# Shaping a nanobody against a cyanobacterial DUF4332 protein

Our target is a DUF4332 domain-containing protein from Cyanobacteriota, and the chain we use may be just one domain of it. The site we are looking at is a patch of helices and neighbouring loops that takes in the chain's C-terminal end.

Here is the target: MPSNSIQLRNWPIEQLPGISNQQQQQLKALNIFTTLDLLRMTRSQSARLQLAQQLNSHPKHVNKWSALAKLACLPSVGCQYCGLLLHAGISSPQQLALLPVAQLHAQLKRLHVKLMQRPDLSPDTAQVSQWITEAKQLCS

The binder is a nanobody, a single antibody domain of 116 residues, and it starts out like this: QLQLVESGGGLVQAGGSMRLSCAASGTISGALMGWHRQAPGKQRELVAKILLTITEYDDSVKGRFTISRDNTKNTVYLQMNSLKVEDTAVYYCAALHIDGEVTRYWGQGTQVTVSS

Predicted complex (target, then binder):
Amino acid sequence: MPSNSIQLRNWPIEQLPGISNQQQQQLKALNIFTTLDLLRMTRSQSARLQLAQQLNSHPKHVNKWSALAKLACLPSVGCQYCGLLLHAGISSPQQLALLPVAQLHAQLKRLHVKLMQRPDLSPDTAQVSQWITEAKQLCS
Amino acid sequence: QLQLVESGGGLVQAGGSMRLSCAASGTISGALMGWHRQAPGKQRELVAKILLTITEYDDSVKGRFTISRDNTKNTVYLQMNSLKVEDTAVYYCAALHIDGEVTRYWGQGTQVTVSS
């Protein structure tokens, strides 16, 4: 299976959900402008702790941003779906690659009912399959 | 730079068992860990992979091989039972990170030879 046919996406940090305007400015002051910049600064637990100290922020925030950035790099997920996946407990492309499509689809539908009361906005099986297939190709 | 070092290979009779170890020089948190093998003249093929407690196996080894990890030692294991001559290969430990880039680390490999 060709593992290198998928090009990972790089996003301006402003497009990640859950980063306040103040936090965005702090990241930019540290020369972190894109999701790839963020990921390069957060590749180890010690690196994440160090960044949290520099931001005067709790490490949980940096861990969350790192997970969102990892997910957003998948082209079919992007900044549109990275938050949903994280809320469902998926924090990496490697984890996503190991999930059954039907299981994740059902989990996301229940999440949309509980939290958004909009099951019509839950991604359909084809979309979920695209995410998992894309992740599997990167992990082959 | 993550370094992966395999050990535990050698010569074993068919039907026997062998356990391979892969020690990582640093944290393997968040990495998809795996074992691959390459027989002479053949392409390297996936044998098994593990992320946290989730495992997947190639059909040719399912039921005979078990991958596991010890998080306190940054070590991944491959327990190989009911070995066949067809399992003869160099076995490589691999680590995969997908975090804005795809980064793969490989060990040098350990030879497993199964004699009949």

Numbering runs sequentially along each chain and follows no antibody scheme. All the structures and binding effects I describe are computed predictions, so please don't take them for measurements.

Let's get our bearings in the starting model. The nanobody uses all three of its binding loops. CDR1 meets the target's Gln94 and Cys139, and CDR2 lies over target Gln94, Gln95 and Leu98. CDR3 reaches from target Pro93 and Leu138 across to a positively charged area around Arg40 and Arg43. Every replacement is in the binder, and each mutant is made from the best design so far and compared with it.

## Leu32Ser

With Leu32Ser, the predicted interface is far worse than that of the starting design. Binder Leu32, in CDR1, rests against target Gln94 and Cys139. With serine there, the nanobody cannot be placed on the target with any confidence. Serine is short and polar, so a reasonable inference is that it leaves empty a space that leucine fills. We keep the starting design.

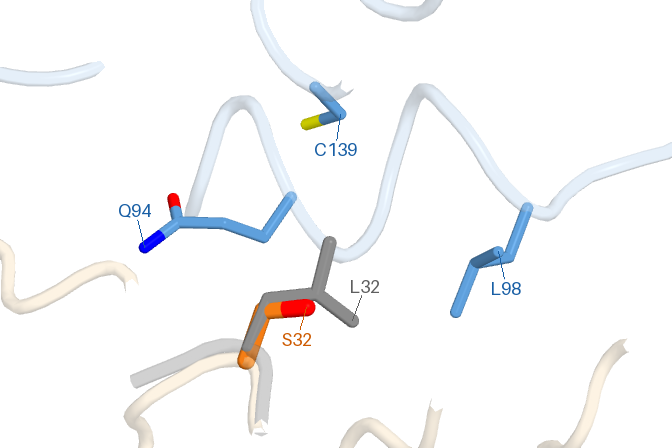
Leu32Ser laid onto the earlier design's pose, with the old side chain in gray, the new one in orange, and target Gln94, Leu98 and Cys139 in blue. Only one of the repeated predictions is pictured each time, with dashes for its possible hydrogen bonds; the text follows the consensus of the predictions, so the two can differ.

## Gly30Arg

In terms of predicted binding, the Gly30Arg mutant is severely impaired. Binder Gly30, also in CDR1, makes a backbone hydrogen bond to target Gln94, whereas the mutant has no reliable bound arrangement. We have gone from no side chain to a long, positive one, which may crowd the interface or be repelled by the target's nearby Arg48. Glycine stays.

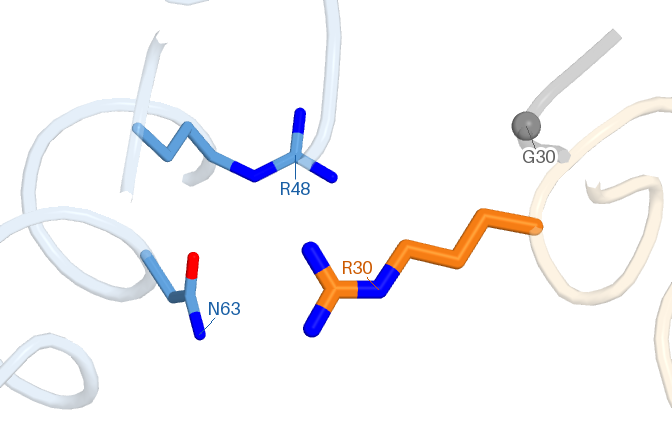
Gly30Arg in close-up, with target Arg48 and Asn63.

## Arg104Ser

Following Arg104Ser, modelled binding to the target is sharply reduced. Binder Arg104, in CDR3, hydrogen bonds to the backbone of Ser140, the last residue of the target chain. A serine is probably too short to span that gap, although the mutant's placement is too uncertain for us to check. We stay with the starting design.

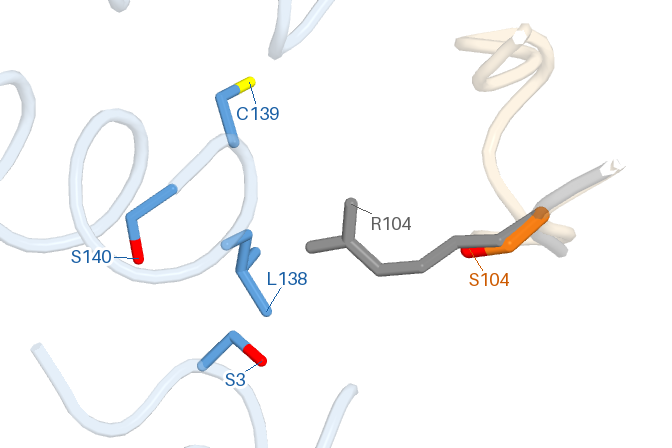
Arg104Ser laid onto the earlier design's pose, with target Ser3, Leu138, Cys139 and Ser140.

## Gly30Asp + Ile54Leu

Now a pair, Gly30Asp + Ile54Leu: predicted binding goes up. In CDR2, binder Ile54 lies against target Leu98, and the leucine that replaces it reaches target Leu99 as well. In CDR1, where glycine had its backbone hydrogen bond to target Gln94, the new Asp30 just grazes target Arg48.

The rest of the interface adjusts. Binder Glu56 gains a salt bridge to target Lys136, binder Leu96 settles against target Gln94, and binder Val102 meets target Leu8. Meanwhile binder Leu51 leaves target Leu98, and binder Glu101 loses both its contact with target Leu36 and its salt bridge to target Arg40.

Broader hydrophobic contact could be helping, and so could a negative charge near an arginine, but we cannot divide the credit. Both replacements go into the best design so far.

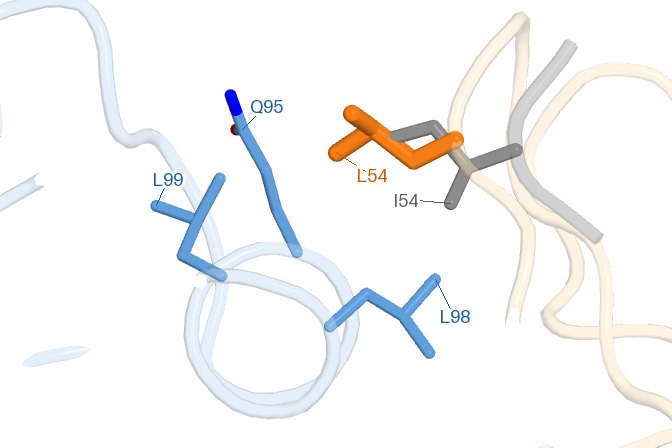
The Ile54Leu replacement, with target Gln95, Leu98 and Leu99.

## Val102Met

A quick look at Val102Met: it seems to hurt predicted binding badly. Binder Val102, in CDR3, nestles against target Leu8 and Leu138, and with methionine no convincing complex emerges. Both side chains are hydrophobic, so I suspect shape: a long, flexible methionine may not fit where a compact valine does. We keep valine.

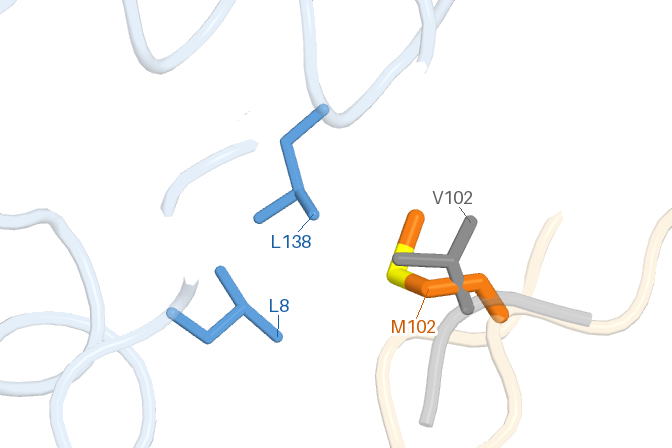
Val102Met, shown with target Leu8 and Leu138.

## Leu51Phe

Leu51Phe, placed in the best design so far, shifts predicted binding strongly in our favor. This CDR2 position lies against target Gln94 and Gln95 both before and after, so the contacts alone don't explain the gain. Perhaps the flat ring covers those glutamines more fully than a branched leucine can. Phe51 is carried forward.

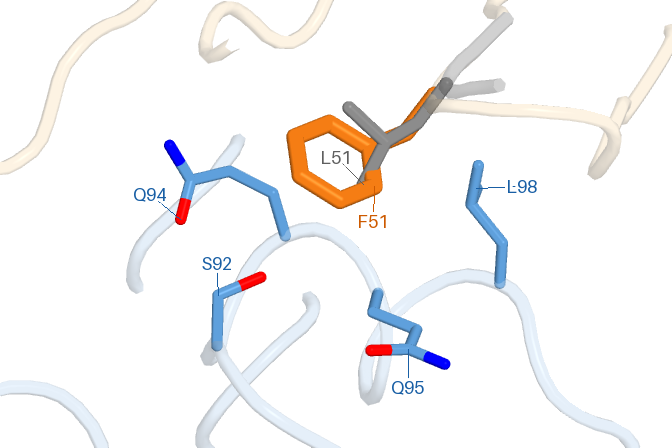
Leu51Phe, shown with target Ser92, Gln94, Gln95 and Leu98.

## Leu32Gln

The interface with Leu32Gln is expected to be much worse than that of the best design so far. The leucine sits against target Gln94 and Cys139, and with glutamine we get no trustworthy pose. Glutamine is much nearer to leucine in size than serine is, yet it too fares badly, which suggests that this position needs hydrophobic character. Leu32 stays.

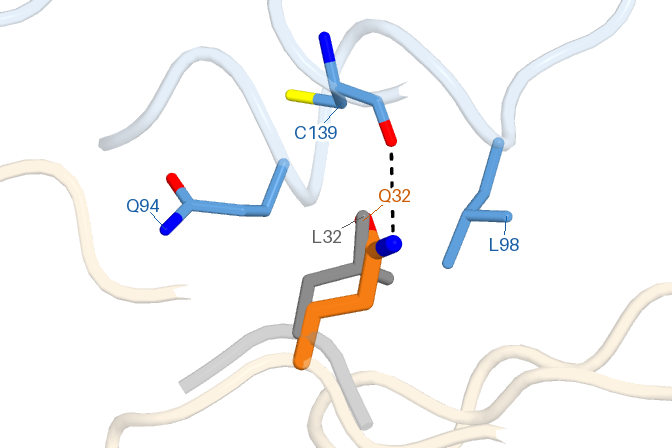
Leu32Gln in close-up, with target Gln94, Leu98 and Cys139.

## Asp99Thr

As for computed binding, the Asp99Thr mutant is heavily impaired. Binder Asp99, in CDR3, leans on target Arg43 and makes a backbone hydrogen bond to it. With threonine, the nanobody's position is left in doubt. The replacement removes a negative charge beside an arginine and adds a branch close to the backbone, and either could unsettle the loop. We hold on to aspartate.

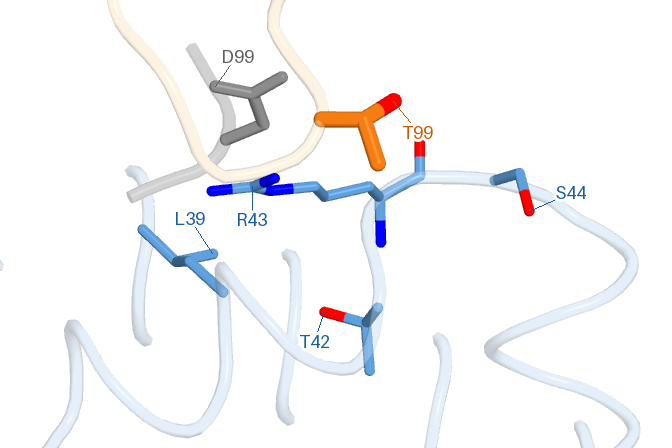
Asp99Thr laid onto the earlier design's pose, with target Leu39, Thr42, Arg43 and Ser44.

## Asp30Ser + Leu32Val

After Asp30Ser + Leu32Val, predicted binding is greatly reduced. In the best design so far, binder Asp30 now forms a salt bridge with target Arg48, and binder Leu32 covers target Gln94 and Cys139. The mutant is modelled in a different pose, with its Ser30 against target Pro17 and Gln80 and its Val32 against target Met116.

Losing the charge, shortening the hydrophobic side chain, or both may loosen CDR1's hold on the original site. Neither replacement is kept.

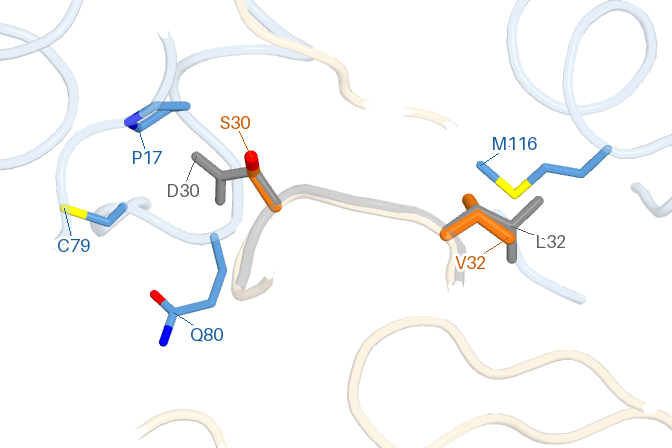
Asp30Ser + Leu32Val, with the old binder laid onto the new pose and target Pro17, Cys79, Gln80 and Met116 drawn.

## Phe51Trp

On to Phe51Trp: modelled binding goes down. Tryptophan keeps phenylalanine's contacts with target Gln94 and Gln95 and adds target Ser92. Binder Lys49 also gains a hydrogen bond to the backbone of target Cys139. So we have more contacts and a poorer result, which the contacts don't explain. The larger ring may simply fit less comfortably. Phenylalanine remains.

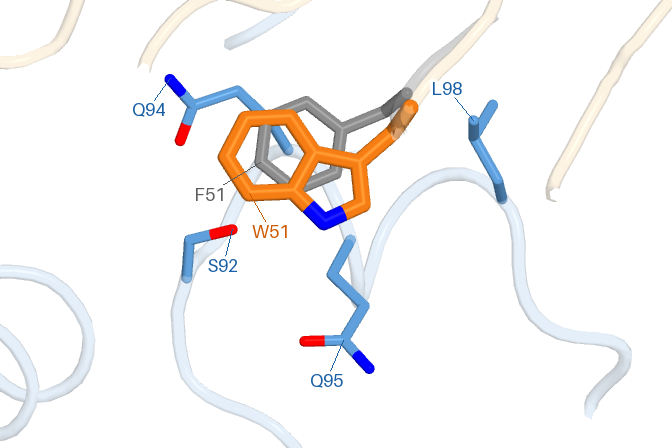
Phe51Trp, shown with target Ser92, Gln94, Gln95 and Leu98.

## Thr55Gly

Briefly, Thr55Gly: it seems about neutral for predicted binding. Binder Thr55, in CDR2, only brushes target Leu98, and glycine makes no consistent contact with the target. Presumably this side chain contributes little to the interface. With nothing gained, we leave threonine in place.

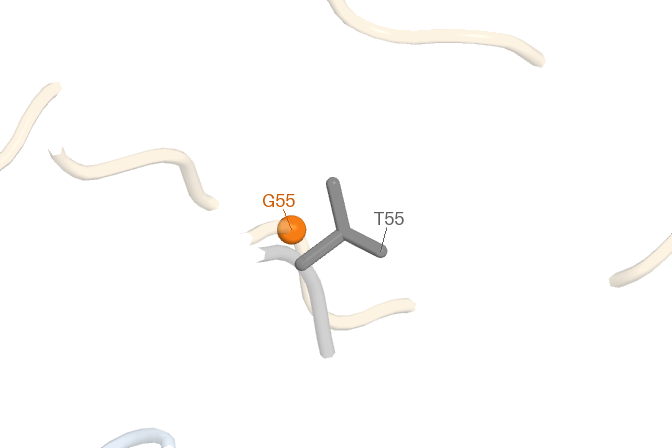
Thr55Gly in close-up, with no target residue near enough to be drawn.

## Gly100Ser

Putting Gly100Ser into the best design so far shifts computed binding unfavorably. Binder Gly100, in CDR3, skims target Leu36, Leu39, Arg40 and Leu8. Serine presses against Leu39 and Arg40 and hydrogen bonds to target Arg43. Next door, binder Asp99 trades its backbone hydrogen bond to that arginine for a salt bridge.

My reading is that glycine may permit a loop shape that is worth more than the added contacts. We keep Gly100.

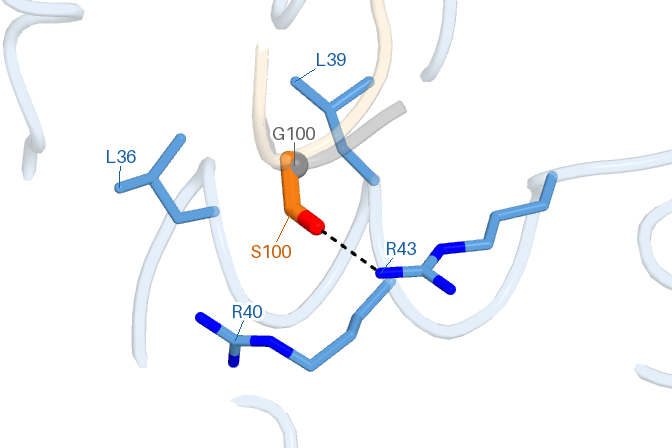
Gly100Ser, shown with target Leu36, Leu39, Arg40 and Arg43.

## Phe51Tyr + Glu56Gln

For Phe51Tyr + Glu56Gln, the predicted interface is worse than that of the best design so far. Tyrosine still lies over target Gln94 and Gln95, and it adds a hydrogen bond to target Ser92. Binder Gln56 stays against target Leu98 but, being neutral, loses glutamate's salt bridge to target Lys136. The cost could come from that lost charge pair or from accommodating tyrosine's hydroxyl, and this mutant cannot tell us which. We take neither forward.

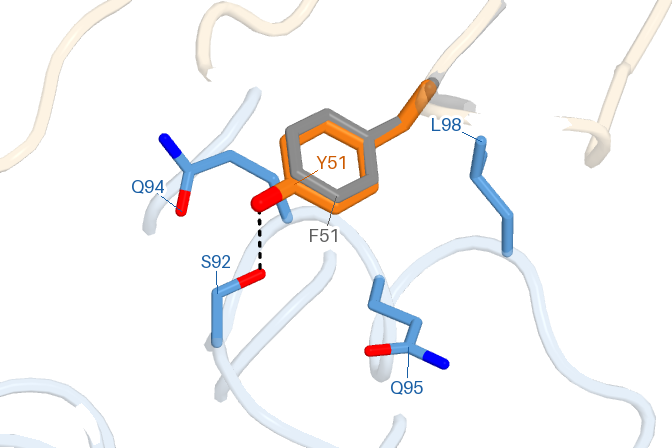
The Phe51Tyr replacement, with target Ser92, Gln94, Gln95 and Leu98.

## Leu52Gln

In modelled binding, the Leu52Gln mutant is improved. Binder Leu52, in CDR2, rests on target Gln95, while glutamine makes only glancing contact with it. Less contact is no obvious reason for a gain. Possibly a polar side chain is more at home here, beside a polar target residue. Gln52 joins the best design so far.

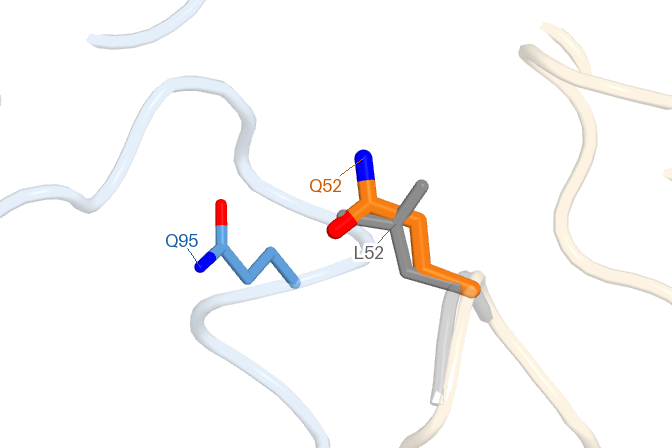
Leu52Gln in close-up, with target Gln95.

## His97Phe

Following His97Phe, predicted binding to the target is enhanced. At this CDR3 position, histidine and phenylalanine alike hardly reach target Gln94. What changes is the neighbour: binder Leu96 gains a backbone hydrogen bond to that glutamine, a bond also seen in the starting model. The effect may therefore be indirect, with phenylalanine steadying the loop in a useful shape. We carry Phe97 forward.

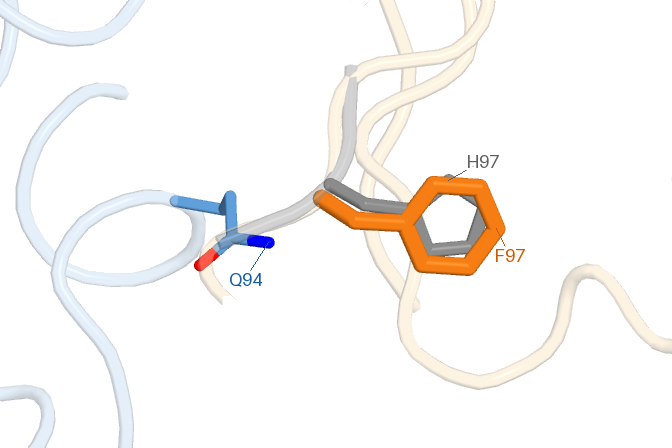
His97Phe in close-up, with target Gln94.

## Glu56Leu + Ile98Leu

Consider Glu56Leu + Ile98Leu: computed binding stays roughly put. At binder position 98, in CDR3, leucine meets target Pro93, Gln94 and Leu138, just as isoleucine does. Binder Leu56 still touches the target's Leu98 but gives up the salt bridge to target Lys136, while binder Lys49 gains a hydrogen bond to the backbone of target Cys139. The salt bridge may be dispensable, or gains and losses may cancel. Neither replacement is adopted.

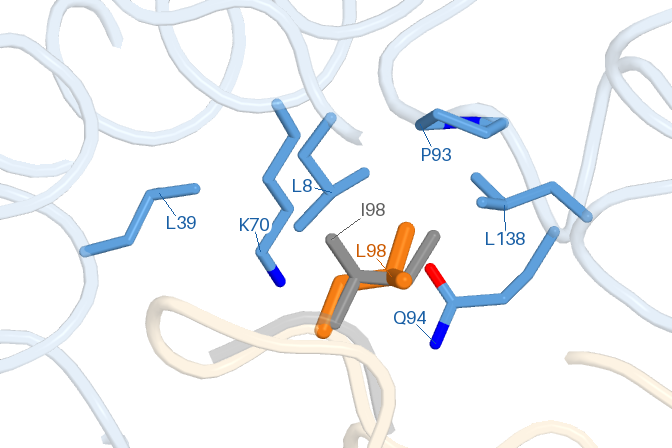
The Ile98Leu replacement, with target Leu8, Leu39, Lys70, Pro93, Gln94 and Leu138.

## Gly30Asp + Leu51Phe + Leu52Gln + Ile54Leu + His97Phe

These replacements together make the best design of the series. Its predicted binding is far better than that of the start, and its interface is modelled with confidence.

Here is its sequence: QLQLVESGGGLVQAGGSMRLSCAASGTISDALMGWHRQAPGKQRELVAKIFQTLTEYDDSVKGRFTISRDNTKNTVYLQMNSLKVEDTAVYYCAALFIDGEVTRYWGQGTQVTVSS

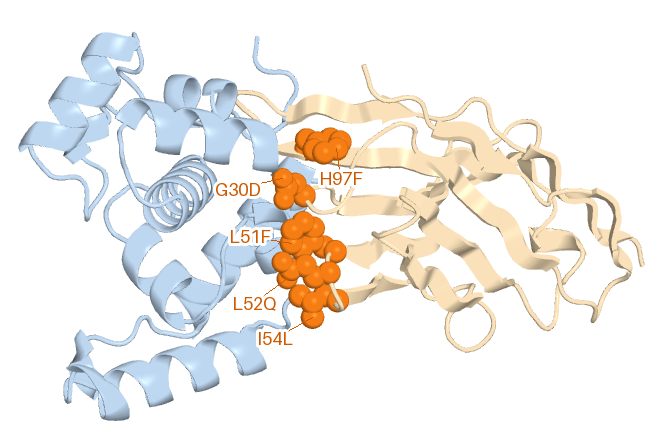
The whole final complex, with the target in pale blue, the binder in pale orange, and the side chains that differ from the start as orange spheres.

So what does this target want from a binder? The predictions favor hydrophobic cover around its Gln94 and the neighbouring nonpolar residues, supplied by binder Leu32, Phe51, Leu54, Leu96, Ile98 and Val102. The clearest preferences are for leucine at 32, a compact valine at 102, and phenylalanine at 51, where both leucine and tryptophan do less well.

Around that core, they favor binder Asp99 against target Arg43, a flexible Gly100 beside it, and binder Arg104 reaching the backbone of target Leu138 and Ser140. Binder Asp30 and Glu56 pair with target Arg48 and Lys136 respectively, though their individual worth, like that of binder Leu54, is never isolated. At the margins, glutamine at binder position 52 and phenylalanine at 97 are favored despite little direct contact.

As for what to avoid in the binder, the predictions argue against polar side chains at 32, arginine at 30, threonine at 99, methionine at 102, and serine at 100 or 104. They also caution against judging a replacement by its added contacts, since Trp51 and Ser100 each touch more of the target and are still predicted to bind less well.